# Reshaping a minibinder against an Mrr domain protein

The binder covers a mostly helical surface where valine, isoleucine and methionine side chains lie among arginines and other polar residues. This surface belongs to a type IV restriction endonuclease Mrr domain-containing protein from Cnuibacter physcomitrellae.

Target sequence, possibly a single domain: MAAGLLSEDDVVRSVMAHLKAGGWTIESFALSHQHGDDIVAVRGMEKLLVEAKGEGSSRVGSRRHGLAFNRNQVRTHVSVAVVRAMQVVSSAHAAAAIALPSNVLHRSEVTRIAVALRMIGVQVFWVAADGSVELQA

Starting minibinder, 82 residues: QSSSSSSDNAELEAERKSLIEILDKLISRIEEEIARLESSSSGASSREQRREELRALRDARDWLEEALRDVREEMREQRRRS

Predicted starting complex, target first:
């Protein structure tokens, strides 16, 4: 596939590995062609739902398959992830996070809304090209 | 095959409308916090800290408003294509 682009599935797999290493049990997950929440994890009495996004379109046949998102596309898909995380916090009695590729555009856009993410209690996982994952404090 | 199924389009439009509603609510919450900080003259925060907090809130609001405009434009483009 296109070299250097993290797919949404790559992000999901990396975050699941990170969570397992941190003592989480993965209750369920969904890849790009599956229905359901991207990741549902539990640890003791804690439950975490993670919404994941990749660096570009993962749909085969789309006009932008294999291309990285531009700034406006990053803003749009980050906003979708944030809204879904807000819905989780409001209704599912679970913690929520979004998982994003650790690149300049995604970090720049998230920095602009860091205060909003803190207001709603949404965590951010940064996924690097090598699969390593960092939780933003 | 050419314009996708009407069921898929209806689901996408409903998701976009829900996204718009939730983004509006988050913007409103941010505007309430801005108003609170602007009306507070003697909170625990220093003047500089309060100014930084206001700047961060305004930047987040502007970002969300930009995202809202992008979603609305996507919906208009989807309707033209159908």
């Amino acid at each position: 596939m296109a070299a250097g682009l993290l797919s949404e599935d790559d992000v999901v797999r990396s975050v699941m590995a990170h969570l397992k290493a941190g003592g989480w049990t993965i209750e369920s997950f969904a890849l790009s062609h599956q229905h359901g929440d991207d990741i549902v994890a539990v640890r003791g009495m804690e439950k975490l739902l993670v919404e994941a996004k990749g660096e570009g379109s993962s749909r085969v046949g789309s006009r932008r398959h294999g291309l990285a998102f531009n700034r406006n596309q990053v803003r749009t898909h980050v906003s979708v992830a944030v809204v879904r995380a807000m819905q989780v916090v409001s209704s599912a009695h679970a913690a929520a996070a979004i998982a994003l590729p650790s690149n300049v555009l995604h970090r720049s856009e998230v920095t602009r809304i860091a205060v909003a993410l803190r207001m709603i209690g949404v965590q951010v996982f940064w996924v690097a090209a090598d699969g390593s994952v960092e939780l933003q404090a | 095959q050419s314009s996708s199924s009407s069921s898929d389009n209806a689901e996408l439009e409903a998701e976009r409308k829900s996204l718009i509603e939730i983004l509006d609510k988050l913007i409103s919450r941010i505007e309430e916090e801005i108003a609170r900080l602007e009306s507070s003259s003697s909170g625990a925060s220093s003047r500089e800290q309060r100014r930084e907090e206001l700047r961060a809130l305004r930047d987040a609001r502007d970002w969300l408003e930009e995202a809202l405009r992008d979603v609305r434009e996507e919906m208009r483009e989807q309707r033209r294509r159908s």

All structures and outcomes here are computed, and none has been tested by experiment. Two binder helices meet the target: the first carries L19 through I30, the second A56 through D70. Each variant is built from, and compared with, the parent sequence, meaning the best design so far. All replacements are in the binder.

## L26N and R29Q

With L26N and R29Q, the variant scores below the parent sequence and is dropped. In the parent, L26 rests on target M86 and R29 hydrogen-bonds to the backbone of target M119. The variant has no reliable placement, so its contacts are unknown, though polar asparagine may be a poor neighbor for methionine.

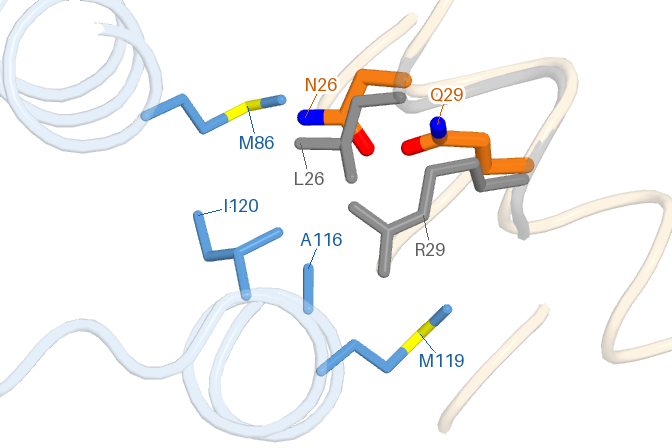
L26N and R29Q laid onto the parent's pose near target M86 and M119, with old side chains gray, new ones orange and target residues blue. In every panel, a dashed line is a polar contact in that particular model; the text follows the consensus of the predictions, so the two can differ.

## A60L and W63F

A60L and W63F are predicted to boost binding, and both are kept. Position 60 loses a backbone hydrogen bond to target R112, but leucine reaches A116 as well as I113. Phenylalanine gives up tryptophan's hydrogen bond to target E109 while retaining its packing against R75, V78, S79, E109, R112 and I113. The pose shifts, bringing binder E53 and A56 onto target M119. Better nonpolar fit plausibly outweighs the lost bonds.

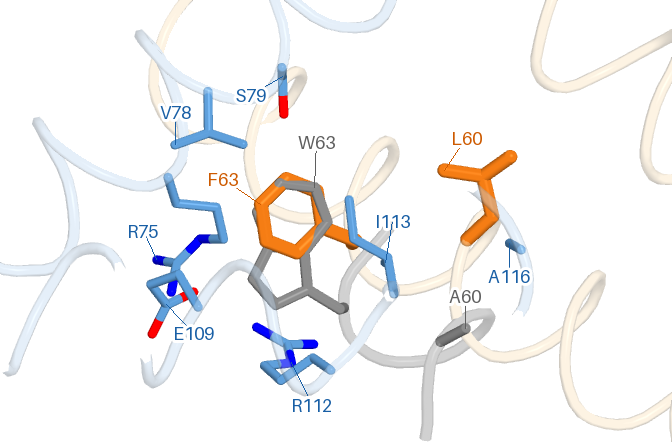
A60L and W63F beside target R75, E109, R112, I113 and A116.

## E33M and L64F

Predicted affinity increases with E33M and L64F, which join the parent sequence. Position 33 has no lasting target contact before or after. L64 touched target S79, whereas the broader phenylalanine also covers V82, V83 and M86. Burying this hydrophobic patch is the likelier explanation, although the replacements are not tested separately.

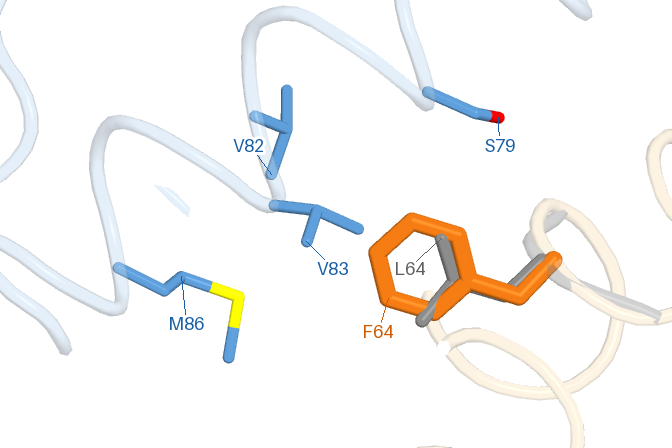
L64F beside target S79, V82, V83 and M86.

## L23F and D70Q

L23F with D70Q scores below the parent sequence and is set aside. L23 only grazed target V83, while phenylalanine lies against both S79 and V83. Neutral glutamine trades aspartate's salt bridge with target R75 for a hydrogen bond to T76, which may be a poor exchange in this pose.

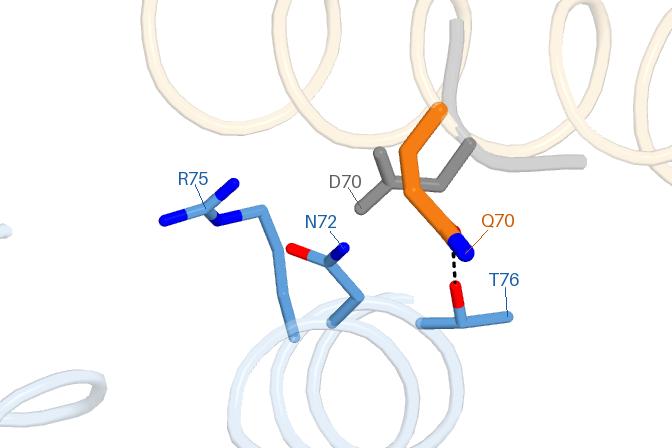
D70Q beside target N72, R75 and T76.

## A56G and F63W

Predicted affinity decreases with A56G and F63W, so neither is retained. Tryptophan recovers the hydrogen bond to target E109, but glycine nearly loses alanine's contact with target V115 and A116. Glycine also tends to loosen helices, and either replacement could be responsible.

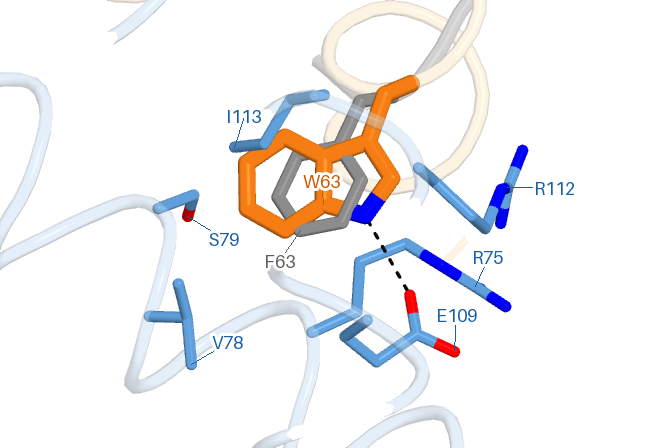
F63W beside target R75, V78, S79, E109, R112 and I113.

## D8L and E66Y

D8L and E66Y are predicted to diminish binding sharply and are discarded. Position 8 loses a marginal contact with target R59. Tyrosine still leans on target R75 but lacks glutamate's salt bridges to R75 and R112, and binder F64 slips off target M86. These changes alone may not explain so large a fall.

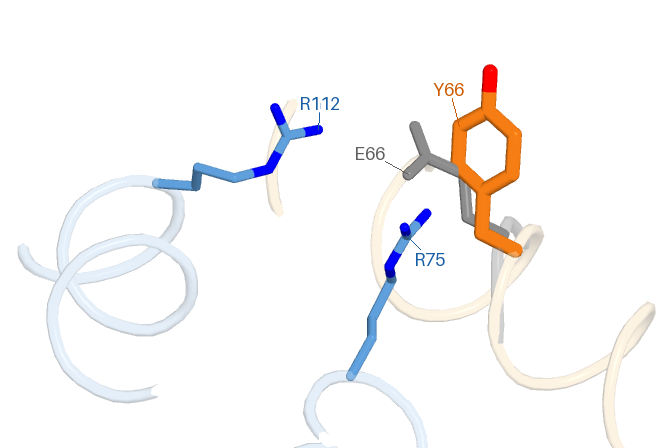
E66Y beside target R75 and R112.

## I22G and A67V

The variant with I22G and A67V scores above the parent sequence and replaces it. Glycine almost abandons isoleucine's contact with target V83, while valine extends alanine's reach from target R75 to T76 and S79. As the pose shifts, binder L23 settles on target S79 and V83, and binder M33 meets target M119. Removing bulk from one helix and adding it to the other may seat the pair better.

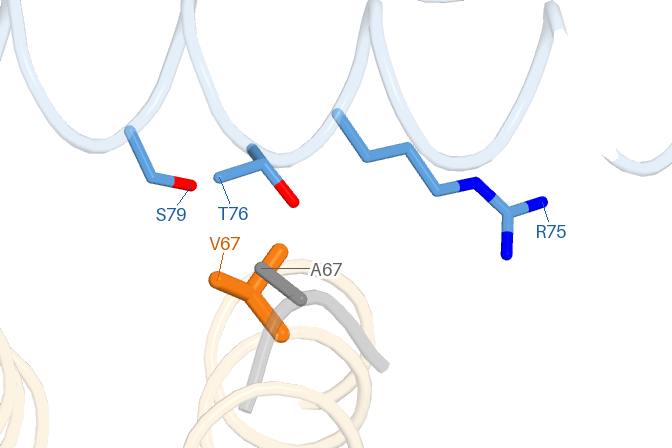
A67V beside target R75, T76 and S79.

## E66L and D70Q

E66L and D70Q leave predicted affinity about level, and the parent sequence stands. Leucine substitutes packing for a salt bridge with target R75. D70 has by now lost its own salt bridge and merely brushes target N72, to which glutamine forms a hydrogen bond. Gains and losses seem to cancel.

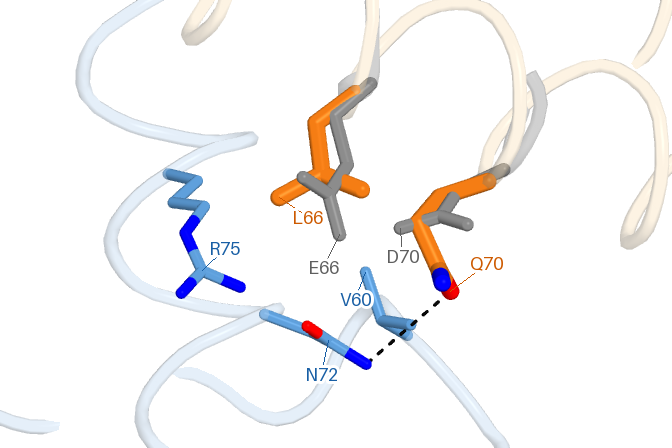
E66L and D70Q near target V60, N72 and R75.

## L19N, L23F and D70Q

Together, L19N, L23F and D70Q are predicted to boost binding and are carried forward. Position 19 releases target S79 but keeps V80, while F23 spreads across S79, V80 and V83, adding V80 to leucine's contacts. Q70 hydrogen-bonds to target R75, T76 and the backbone of N72.

L23F and D70Q scored below an earlier parent, so context matters. The pose has since moved, D70 has no salt bridge to lose, and N19 may leave room for the ring.

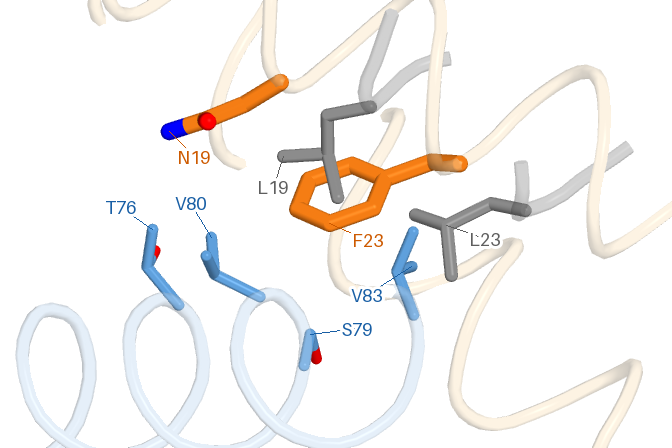
L19N and L23F beside target T76, S79, V80 and V83.

## S4L, L26A, E66L and V71T

Predicted affinity increases with S4L, L26A, E66L and V71T, and all four enter the parent sequence. Neither L4, in a loop, nor T71 holds a steady target contact. A26 lets go of target V83 but stays on M86, which binder R29 and I30 now also reach, perhaps because alanine permits a closer approach. L66 keeps the packing on target R75 without the salt bridges to R75 and R112, so those appear dispensable here.

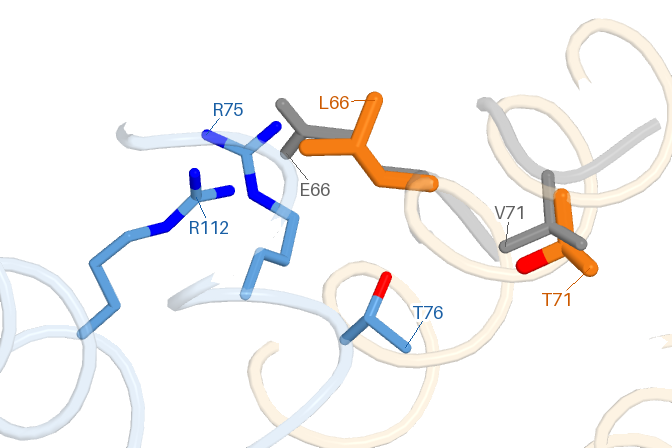
E66L and V71T near target R75, T76 and R112.

## S2T and L57W

S2T and L57W score about even with the parent sequence and are not adopted. T2, in a loop, just skims target R63. Tryptophan adds target I120 to leucine's contact with M119, but binder R29 leaves target M86. The extra bulk brings no evident net benefit.

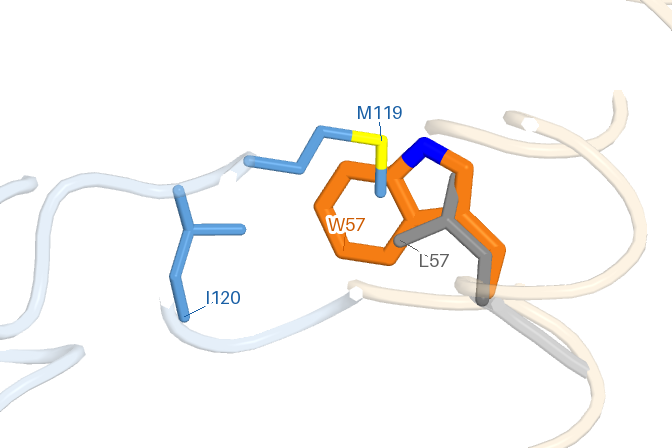
L57W beside target M119 and I120.

## V67L and Q70Y

With V67L and Q70Y, predicted affinity decreases steeply, and the parent sequence stays. V67 fitted against target R75, T76 and S79, next to the hydrogen bonds made by Q70. The larger side chains may crowd this area, but no dependable pose emerges to show it.

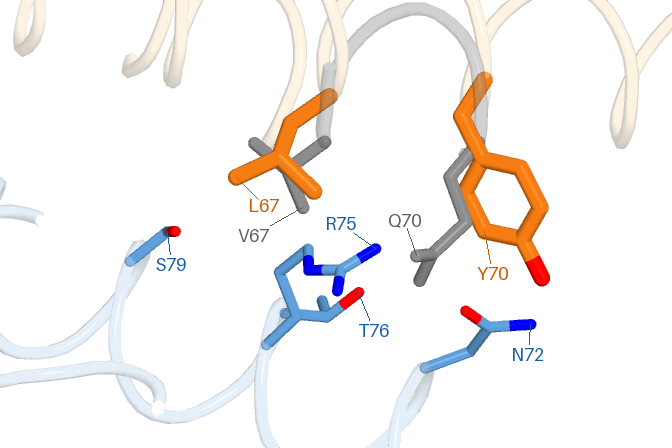
V67L and Q70Y near target N72, R75, T76 and S79.

## N19L and A56V

The variant carrying N19L and A56V scores far below the parent sequence and is dropped. N19 lightly touched target T76 and V80, and A56 sat against target V115 and A116. The new placement is too uncertain to interpret. Branched valine may not fit alanine's space, or leucine, accommodated earlier, may now crowd binder F23.

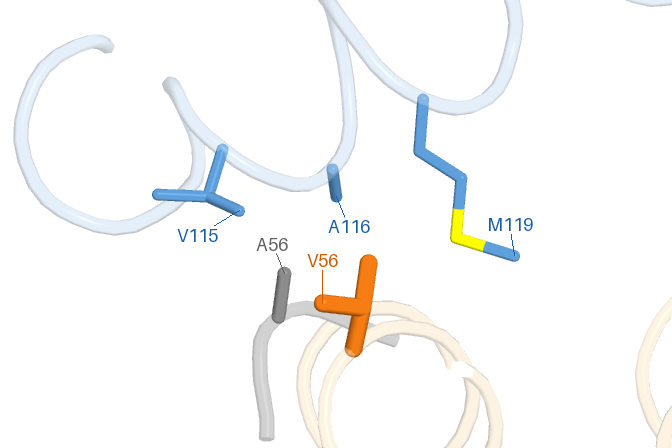
A56V near target V115, A116 and M119.

## R29G, L37Y, F63R and F64M

R29G, L37Y, F63R and F64M are predicted to diminish binding greatly, and none is kept. G29 and M64 both lose target M86, although Y37 gains firmer contact with target M119. R63 forms a salt bridge with target E109, but gives up V78 and S79 and puts positive charge near R112. Binder Q70 also parts from target N72. Lost aromatic packing and charge repulsion are plausible contributors.

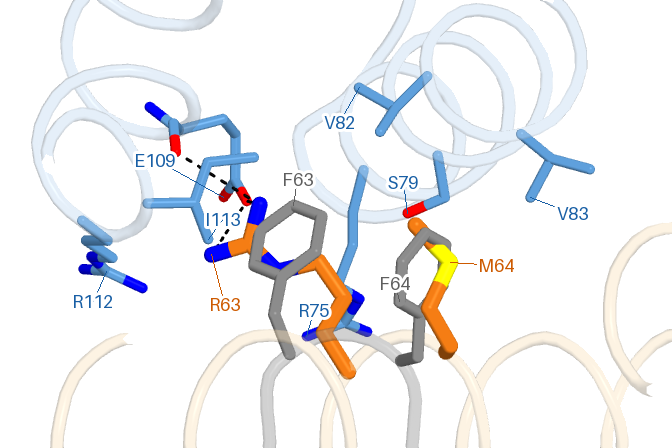
F63R and F64M beside target R75, S79, V82, V83, E109, R112 and I113.

## E53D, L57I and F63Y

Predicted affinity barely moves with E53D, L57I and F63Y, leaving the parent sequence in place. Positions 53 and 57 both stay on target M119. Tyrosine retains most of phenylalanine's packing, losing target S79 and hydrogen-bonding to E109. As with tryptophan, this bond comes with no overall gain.

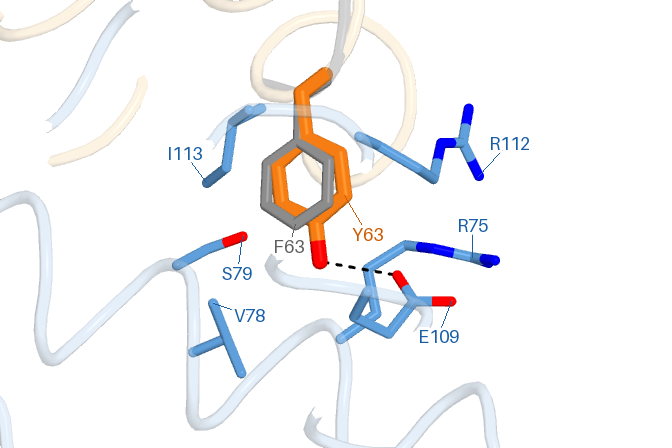
F63Y beside target R75, V78, S79, E109, R112 and I113.

## D8E and E53A

D8E with E53A scores much like the parent sequence, which is retained. E8 lacks the salt bridge that D8 now makes with target R59, and A53 scarcely reaches target M119, where glutamate rested. Both contacts therefore seem peripheral.

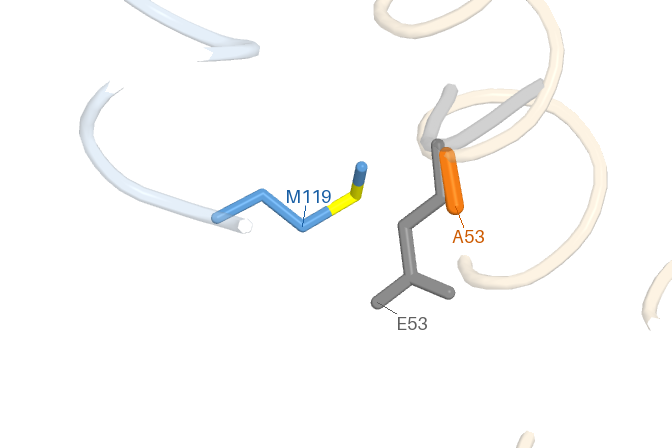
E53A beside target M119.

## F23L, L57Q, L60I and Q70E

F23L, L57Q, L60I and Q70E are predicted to diminish binding and are left out. L23 only grazes target S79 and V83, and polar Q57 leaves target M119. I60 exchanges target I113 for M86 and I120. E70 gains a salt bridge with target R75 but loses glutamine's hydrogen bonds to N72 and T76. The new charge pair probably cannot offset these losses.

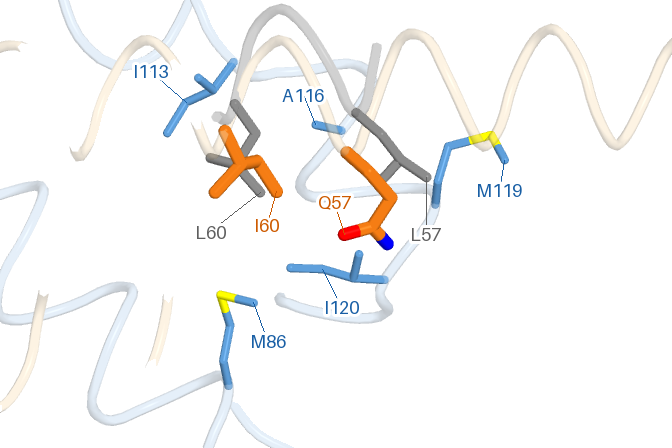
L57Q and L60I near target M86, I113, A116, M119 and I120.

## The resulting design

The best design is the variant that introduced S4L, L26A, E66L and V71T. It scores far above the starting minibinder, with a confidently predicted interface.

Final sequence: QSSLSSSDNAELEAERKSNIEGFDKAISRIEEMIARLESSSSGASSREQRREELRALRDLRDFFELVLRQTREEMREQRRRS

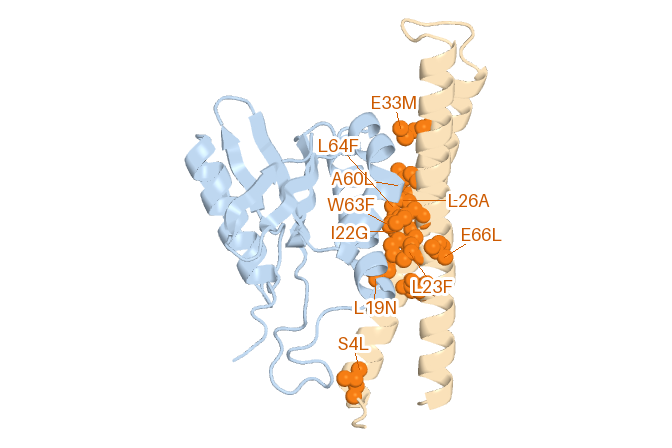
The final complex, with the target pale blue, the binder pale orange and side chains that differ from the start as orange spheres.

## What this target wants

The predictions favor an aromatic core on the binder: F23 over target S79, V80 and V83, F64 over V82, V83 and M86, and F63 between the R75 and I113 helices. Tyrosine also appears acceptable at 63.

Around that core, they favor leucine at binder position 60 against target I113 and A116, alanine at 56 against V115 and A116, and a nonpolar residue at 57 against M119. Small residues suit binder positions 22 and 26. Near target R75, compact V67 and hydrogen-bonding Q70 fit well, and binder position 66 needs no negative charge.

The variants that score lower suggest avoiding arginine at 63, tyrosine at 66 or 70, leucine at 67, and glycine or valine at 56. Each came with other replacements, so these cautions are inferences. Overall, the predictions favor close packing over added salt bridges.